Engineer: The target is an SRPBCC family protein.

Target sequence: MSVQRLERVQRIARPRDEVFAFFERAENLERITPAFLRFSIVTPLPIEMREGATIDYRLSLFGVPLRWRTRIDRYEPRDSFVDMQVRGPYRLWRHTHTFEDVEGGTEMRDVVEYEVPFGPLGTLARWLFVSRTLERIFDHRAASIAEIFEA

Starting minibinder: DDEEEDAEYEAQRYLMFAMMIAKNPKLLKAFKKTVRKLKKEASGEDAELLQELLEILEIAEEGDLEGFKAALAEKLKDSRFMKVMKLAMERLGQ

Predicted complex (target, then binder):
Amino acid sequence: MSVQRLERVQRIARPRDEVFAFFERAENLERITPAFLRFSIVTPLPIEMREGATIDYRLSLFGVPLRWRTRIDRYEPRDSFVDMQVRGPYRLWRHTHTFEDVEGGTEMRDVVEYEVPFGPLGTLARWLFVSRTLERIFDHRAASIAEIFEA
Amino acid sequence: DDEEEDAEYEAQRYLMFAMMIAKNPKLLKAFKKTVRKLKKEASGEDAELLQELLEILEIAEEGDLEGFKAALAEKLKDSRFMKVMKLAMERLGQ
């Protein structure tokens, strides 16, 4: 098993309830996702965020249009939530979001646990392409979040 | 239908990884070599489908990544072609 882990921590100078409210609205994902992904939510809005909720997306990776379906597997209001890939390009994708009160605001933590398909070939592709793409996505996400909450 | 939906998601996954292979000349060369080996081991329809895959890989090798993507996407709709594509990808990973 070659499950990989990406972890990002960001401090936001806003109350935890405000930060959580932003991230629990699925439509806000479009605002923090880089343009090259051509990311859009297909599921009719608004989406009631709760355990068992499923969300369908469209995006583009490496020039290939993709559909992606995730499900909310855990939902703790104002504290955390977990989304899992149900159908998509990975063998495993689990994204844990946590929100903690800290001095001066909120500490938001993203933990992505993922595994690429195709065994050793997938591992090589991960080193060459997937890891770099994920870094680009999360760098953009962090910058977008900072800009949105500075206003 | 869940079964048709699963096939569509799988085709997208294979097309995405094929594009990653095609963008790396060393990986593309290795993949083409693998497909040739499989073709020699195969007979009948499987050998013909593997020959079609080789011809599609040549499009990418000549630098036409958009033509490669279009040709492969069309062929991946055929479950018989998807079968040989899966075999080739698994063998390359050996």
């Amino acid at each position: 098993m070659s499950v990989q882990r990406l972890e990002r921590v960001q401090r936001i100078a806003r109350p935890r309830d405000e930060v959580f409210a932003f991230f629990e609205r699925a439509e806000n994902l479009e605002r923090i996702t880089p343009a090259f992904l051509r990311f859009s939510i297909v599921t009719p809005l608004p989406i009631e965020m709760r355990e068992g909720a499923t969300i369908d997306y469209r995006l583009s990776l490496f020039g290939v249009p993709l559909r992606w379906r995730t499900r909310i597997d855990r939902y703790e209001p104002r504290d955390s939530f977990v989304d899992m890939q149900v159908r998509g390009p990975y063998r495993l994708w689990r994204h844990t979001h946590t929100f903690e009160d800290v001095e001066g605001g909120t500490e938001m933590r993203d933990v992505v646990e993922y595994e690429v398909p195709f065994g050793p070939l997938g591992t090589l592709a991960r080193w060459l392409f997937v890891s770099r793409t994920l870094e680009r996505i999360f760098d953009h996400r962090a910058a977008s979040i900072a800009e949105i909450f500075e206003a | 239908d869940d079964e048709e939906e699963d096939a569509e998601y799988e085709a997208q996954r294979y097309l995405m990884f094929a594009m990653m292979i095609a963008k790396n000349p060393k990986l593309l060369k290795a993949f083409k070599k693998t497909v040739r080996k499989l073709k020699k081991e195969a007979s009948g329809e499987d050998a013909e489908l593997l020959q079609e895959l080789l011809e599609i890989l040549e499009i990418a090798e000549e630098g036409d990544l958009e033509g490669f993507k279009a040709a492969l996407a069309e062929k991946l709709k055929d479950s018989r072609f998807m079968k040989v594509m899966k075999l080739a990808m698994e063998r390359l990973g050996q």

Analyst: All structures and outcomes here are computed, not measured by experiment.

Engineer: Can the mutant with K23M in helix 1 and M89F in helix 5 out-bind the starting design?

Analyst: Yes, it is predicted to, by a wide margin. K23 only grazes target F62, whereas M23 rests against F62 and F129. F89 keeps methionine's contacts with target F118 and L121. Both plausibly suit these greasy patches, though neither is isolated. This becomes the working design.

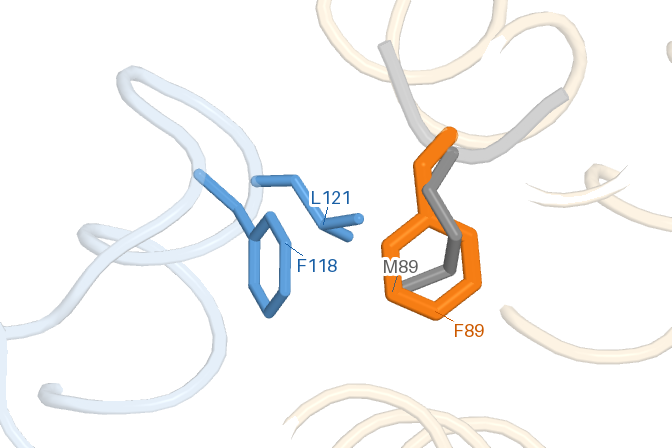
M89F beside target F118 and L121, with the old side chain gray, the new one orange and target residues blue. Throughout, dashed lines are the polar contacts of just the one model drawn; the text counts only contacts that most of the models share.

Engineer: Could Q12F, in helix 1, give a tighter hold?

Analyst: No, the predicted hold is much looser. The ring still touches target L66 but cannot make glutamine's hydrogen bond to the R67 backbone, a likely cause of the loss.

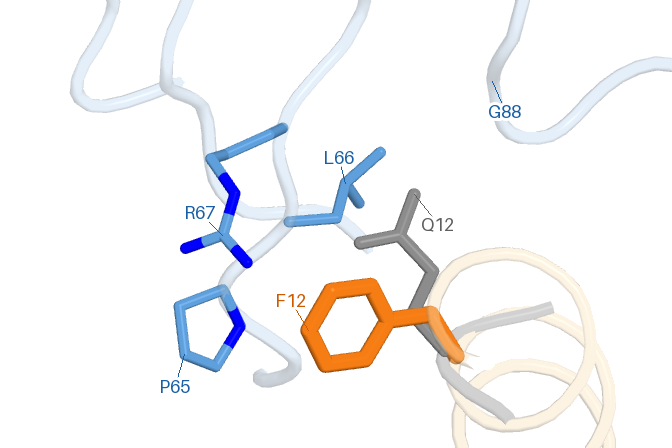
Q12F beside target L66 and R67.

Engineer: How should Y9A, in the same helix, rank against the working design?

Analyst: Far below it in predicted binding. Tyrosine spans target R67, R87 and G88, while alanine reaches only R87. The broad ring seems to supply coverage that a methyl group cannot.

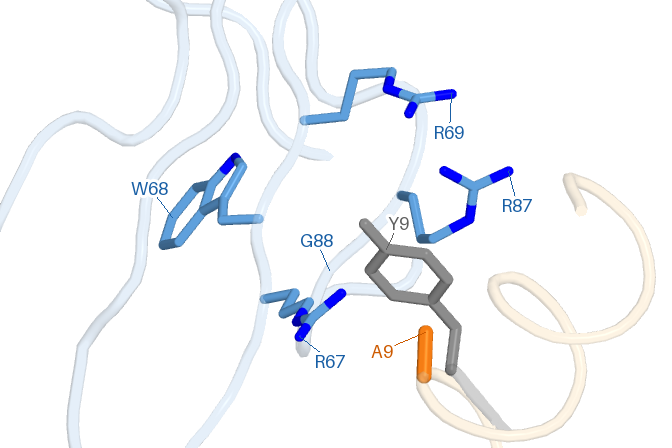
Y9A near target R67, R87 and G88.

Engineer: Does Q12D with M20Y, both in helix 1, improve binding?

Analyst: No, a regression is predicted. D12 forms a salt bridge with target R67 but gives up the backbone bond and the L66 contact. Y20 retains target F62 and F129 but loses A125. Either replacement could be responsible.

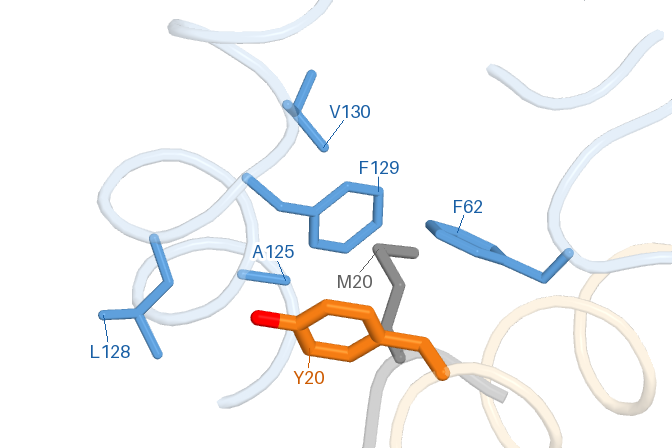
M20Y among target F62, A125 and F129.

Engineer: Can Q12H with K69Y, in helix 4, out-bind the working design?

Analyst: No, it is predicted to fall far short. Both residues lose hydrogen bonds to the target backbone, Q12 at R67 and K69 at G63. H12 still touches target L66 and Y69 meets V64, apparently too little compensation.

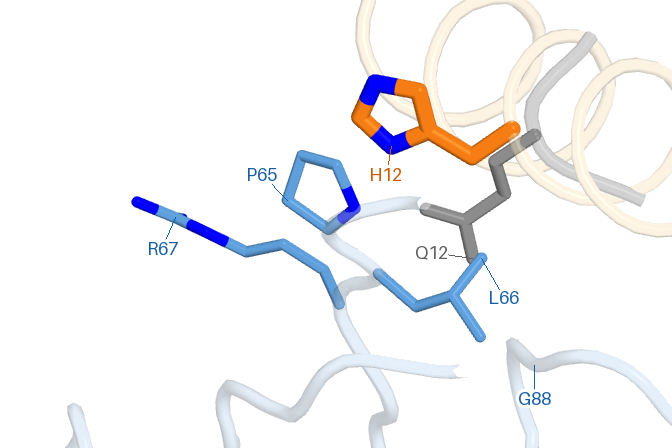
Q12H beside target L66 and R67.

Engineer: Could I21A in helix 1 and N24S in the following loop tighten the hold?

Analyst: Yes, the modelled hold is tighter. A21 gives up isoleucine's contact with target L121, and S24, like asparagine, only skims L128 and F129. These contacts don't explain the gain, though binder M20 now reaches target V130, perhaps because the helix settles differently. Both replacements carry forward.

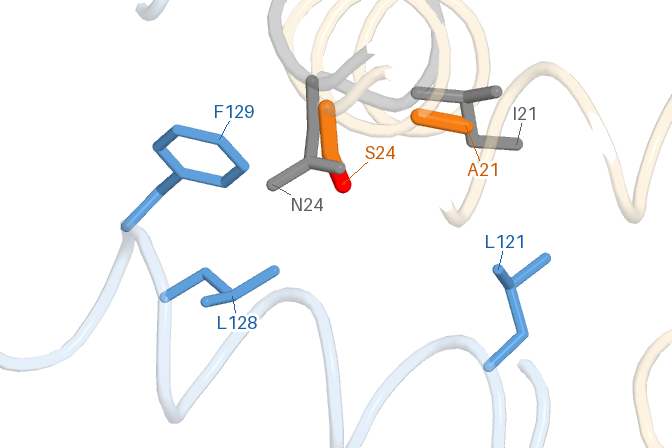
I21A and N24S near target L121, L128 and F129.

Engineer: Where does D78G, in a loop, together with F89H rank?

Analyst: Far below the working design, by prediction. Position 78 has no lasting target contact either way, while H89 keeps target F118 but loses L121. Polar histidine may suit that patch poorly, although glycine could also loosen the binder's loop.

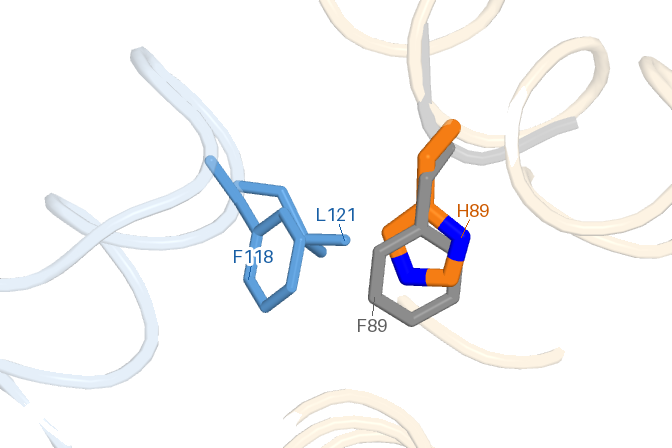
F89H beside target F118 and L121.

Engineer: Is R13P, in helix 1, an improvement?

Analyst: No, predicted binding is weaker. Arginine hydrogen-bonds to the backbone of target G88 and Y90 and lies against P89, P117 and F118. Proline keeps only the P89 and F118 contacts and may also strain the helix.

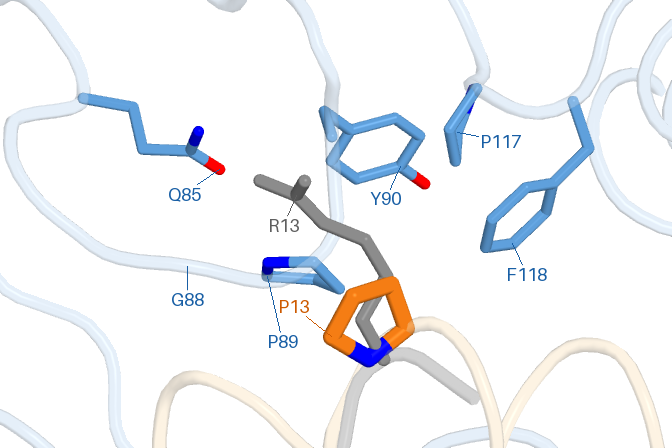
R13P near target G88, P89, Y90, P117 and F118.

Engineer: Can the neighbouring replacement, Y14L, out-bind the working design?

Analyst: Yes, according to the prediction. Leucine touches target F118 as tyrosine does. Elsewhere, binder F17 and F31 gain target L121, and binder S24 settles against target F129, so the smaller side chain may let the surfaces fit more closely. L14 joins the working design.

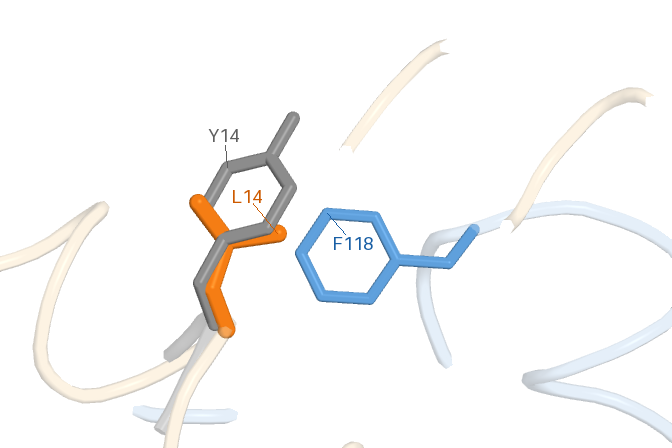
Y14L beside target F118.

Engineer: Could R13F with F17W, one helical turn along, give a tighter hold?

Analyst: No, a much looser one is expected. F13 loses arginine's bond to the target G88 backbone and its contacts with P117 and F118. W17 bonds to the target P89 backbone but leaves L121, G122 and A125. Their new contacts apparently cannot offset these losses.

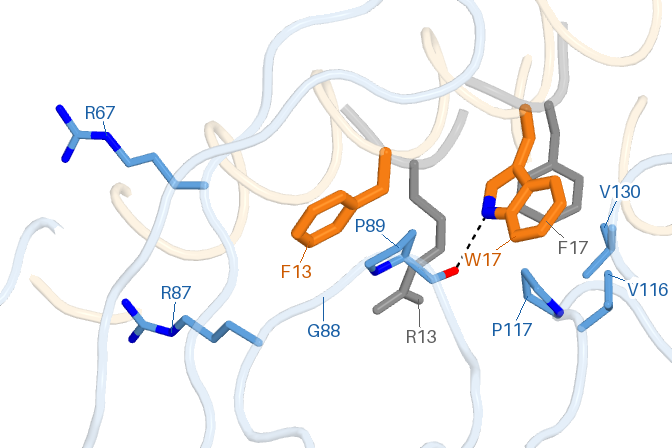
R13F and F17W among target R87, G88, P89, V116 and P117.

Engineer: How does F17Y alone rank?

Analyst: About level with the working design in predicted binding. Tyrosine keeps the ring's contacts with target V116, P117, F118, L121, G122 and A125 and adds a hydrogen bond to the P89 backbone. Binder R13 loses its bond to target G88, possibly cancelling the benefit. F17 stays.

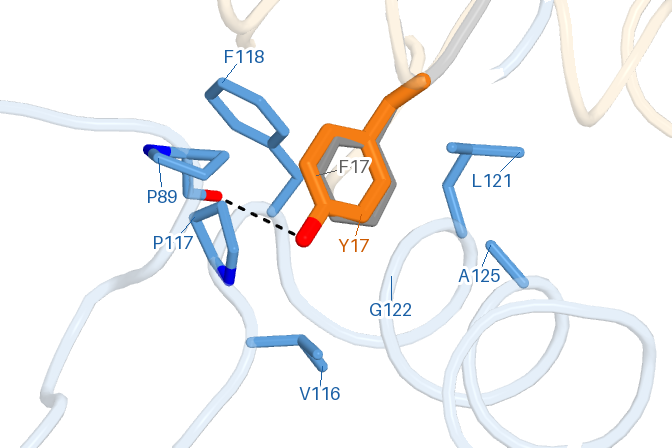
F17Y among target P89, V116, F118, L121 and A125.

Engineer: Does R13D with L14F improve binding?

Analyst: No, the prediction is a large regression. Short, acidic D13 touches only target P89, losing the G88 bond and the P117 and F118 contacts. F14 still meets target F118. The contacts point toward position 13, but the pair leaves that unproven.

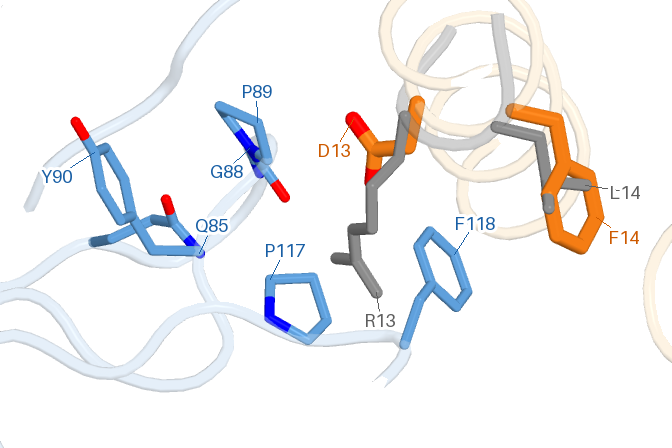
R13D and L14F near target G88, P89, P117 and F118.

Engineer: Can E8W, early in helix 1, with F17W out-bind the working design?

Analyst: No, its computed binding falls far short. W8 lies against target R67 but cannot form glutamate's salt bridge. W17 again shifts away from target L121, G122 and A125, perhaps because it is too bulky, and binder Q12 loses its bond to the target R67 backbone.

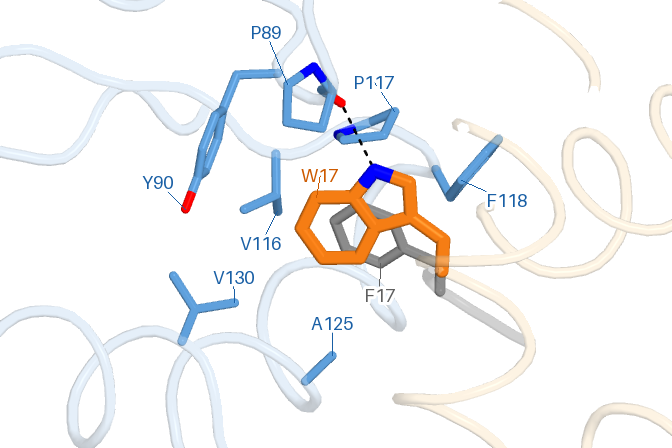
F17W among target P89, Y90, V116, F118 and V130.

Engineer: Could D6N and M20F, both in helix 1, tighten the hold?

Analyst: No, the modelled hold loosens greatly. Neutral N6 trades a salt bridge with target R87 for a hydrogen bond. F20 gains target L121 but loses F129 and V130, suggesting that a rigid ring follows this surface less well than flexible methionine. Both may contribute.

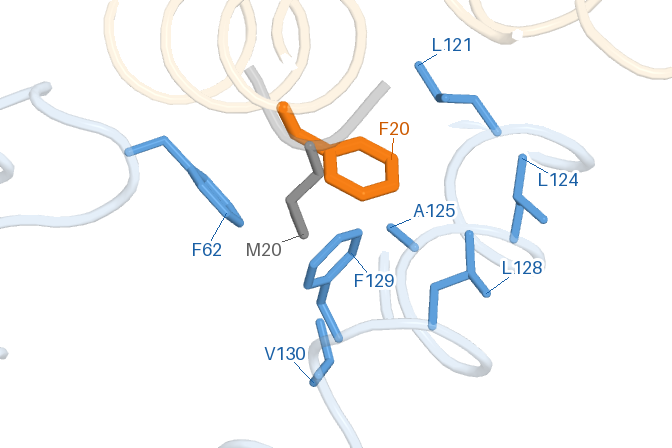
M20F among target F62, L121, A125, F129 and V130.

Engineer: How should L50A, in helix 3, rank?

Analyst: Roughly level with the working design, by prediction. Neither side chain makes a consistent target contact, which probably explains the tie. L50 is kept.

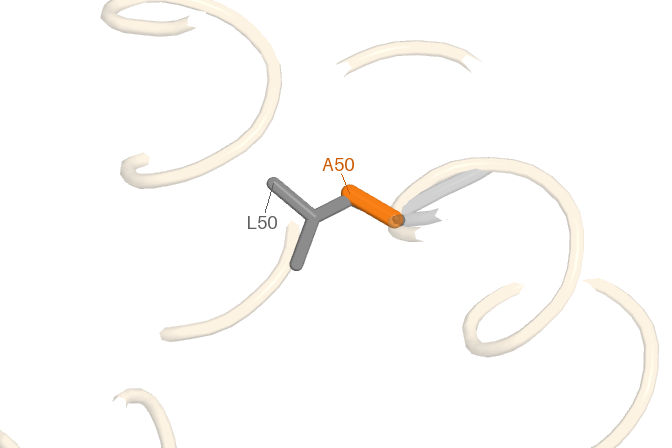
L50A, with no target residue close enough to be drawn.

Engineer: Is the mutant with Y9S and F17M an improvement?

Analyst: No, predicted binding drops sharply. Y9 rests on target R67 and R87, whereas S9 merely brushes R87 and G88. M17 keeps target V116, F118 and L121 but loses P117, G122 and A125. Removing both rings probably leaves too much surface uncovered.

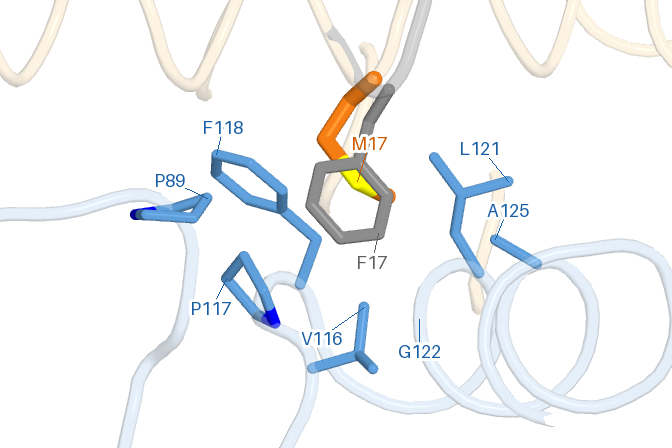
F17M among target V116, P117, F118, L121 and A125.

Engineer: Can R13E with F89H out-bind the working design?

Analyst: No, it is expected to bind far more weakly. E13 loses the bond to target G88 and scarcely reaches P117. H89 bonds to the target P117 backbone but no longer rests on F118 and L121. That new bond seems a poor exchange for the contacts lost at both positions.

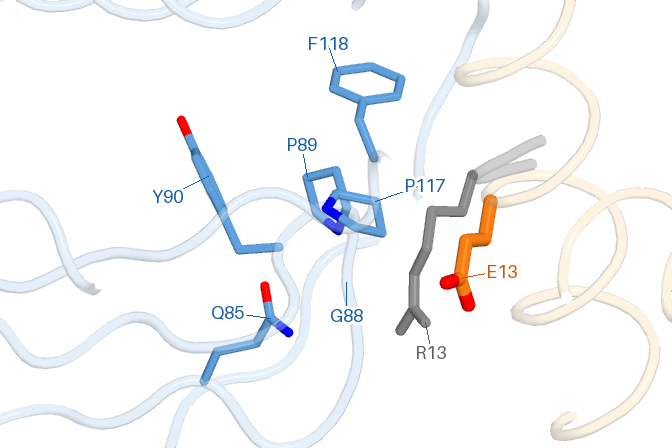
R13E near target G88, P89, P117 and F118.

Engineer: Which design is best overall?

Analyst: The one carrying Y14L, I21A, K23M, N24S and M89F. It is predicted to bind far better than the starting design, and its interface is modelled with confidence.

Final sequence: DDEEEDAEYEAQRLLMFAMMAAMSPKLLKAFKKTVRKLKKEASGEDAELLQELLEILEIAEEGDLEGFKAALAEKLKDSRFMKVMKLAFERLGQ

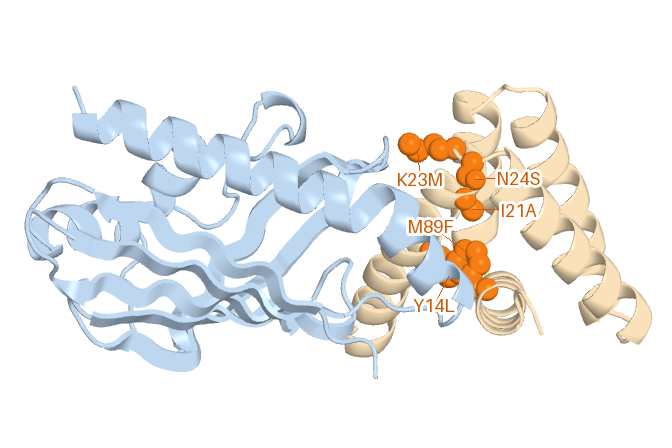
The final complex, with the target pale blue, the binder pale orange and side chains that differ from the start as orange spheres.

Engineer: What does this target want from a binder?

Analyst: The predictions favor an interface carried by helix 1, with a polar early stretch and a hydrophobic later one. Acidic binder E5, D6 and E8 pair with target R69, R87 and R67, respectively. Position 9 favors a broad tyrosine ring, while binder Q12 and R13 supply hydrogen bonds to the target backbone. Single replacements support those last three choices.

Farther along, the predictions favor leucine at binder position 14 against target F118, and phenylalanine or tyrosine at 17. The best design sets flexible methionines at 16, 20 and 23 around target F62, small residues at 21 and 24, and phenylalanine at 89 against target F118 and L121. Position 16 is untested, and the evidence for the rest of that group comes from paired replacements.

The predictions disfavor giving up the backbone bonds at binder positions 12 and 13 or shrinking position 9. Less certainly, because they come only in pairs, they also disfavor tryptophan or methionine at 17, aromatic rings at 20, histidine at 89 and removing the charge at 6 or 8. A new hydrogen bond does not appear to repay the loss of well-fitted hydrophobic contacts.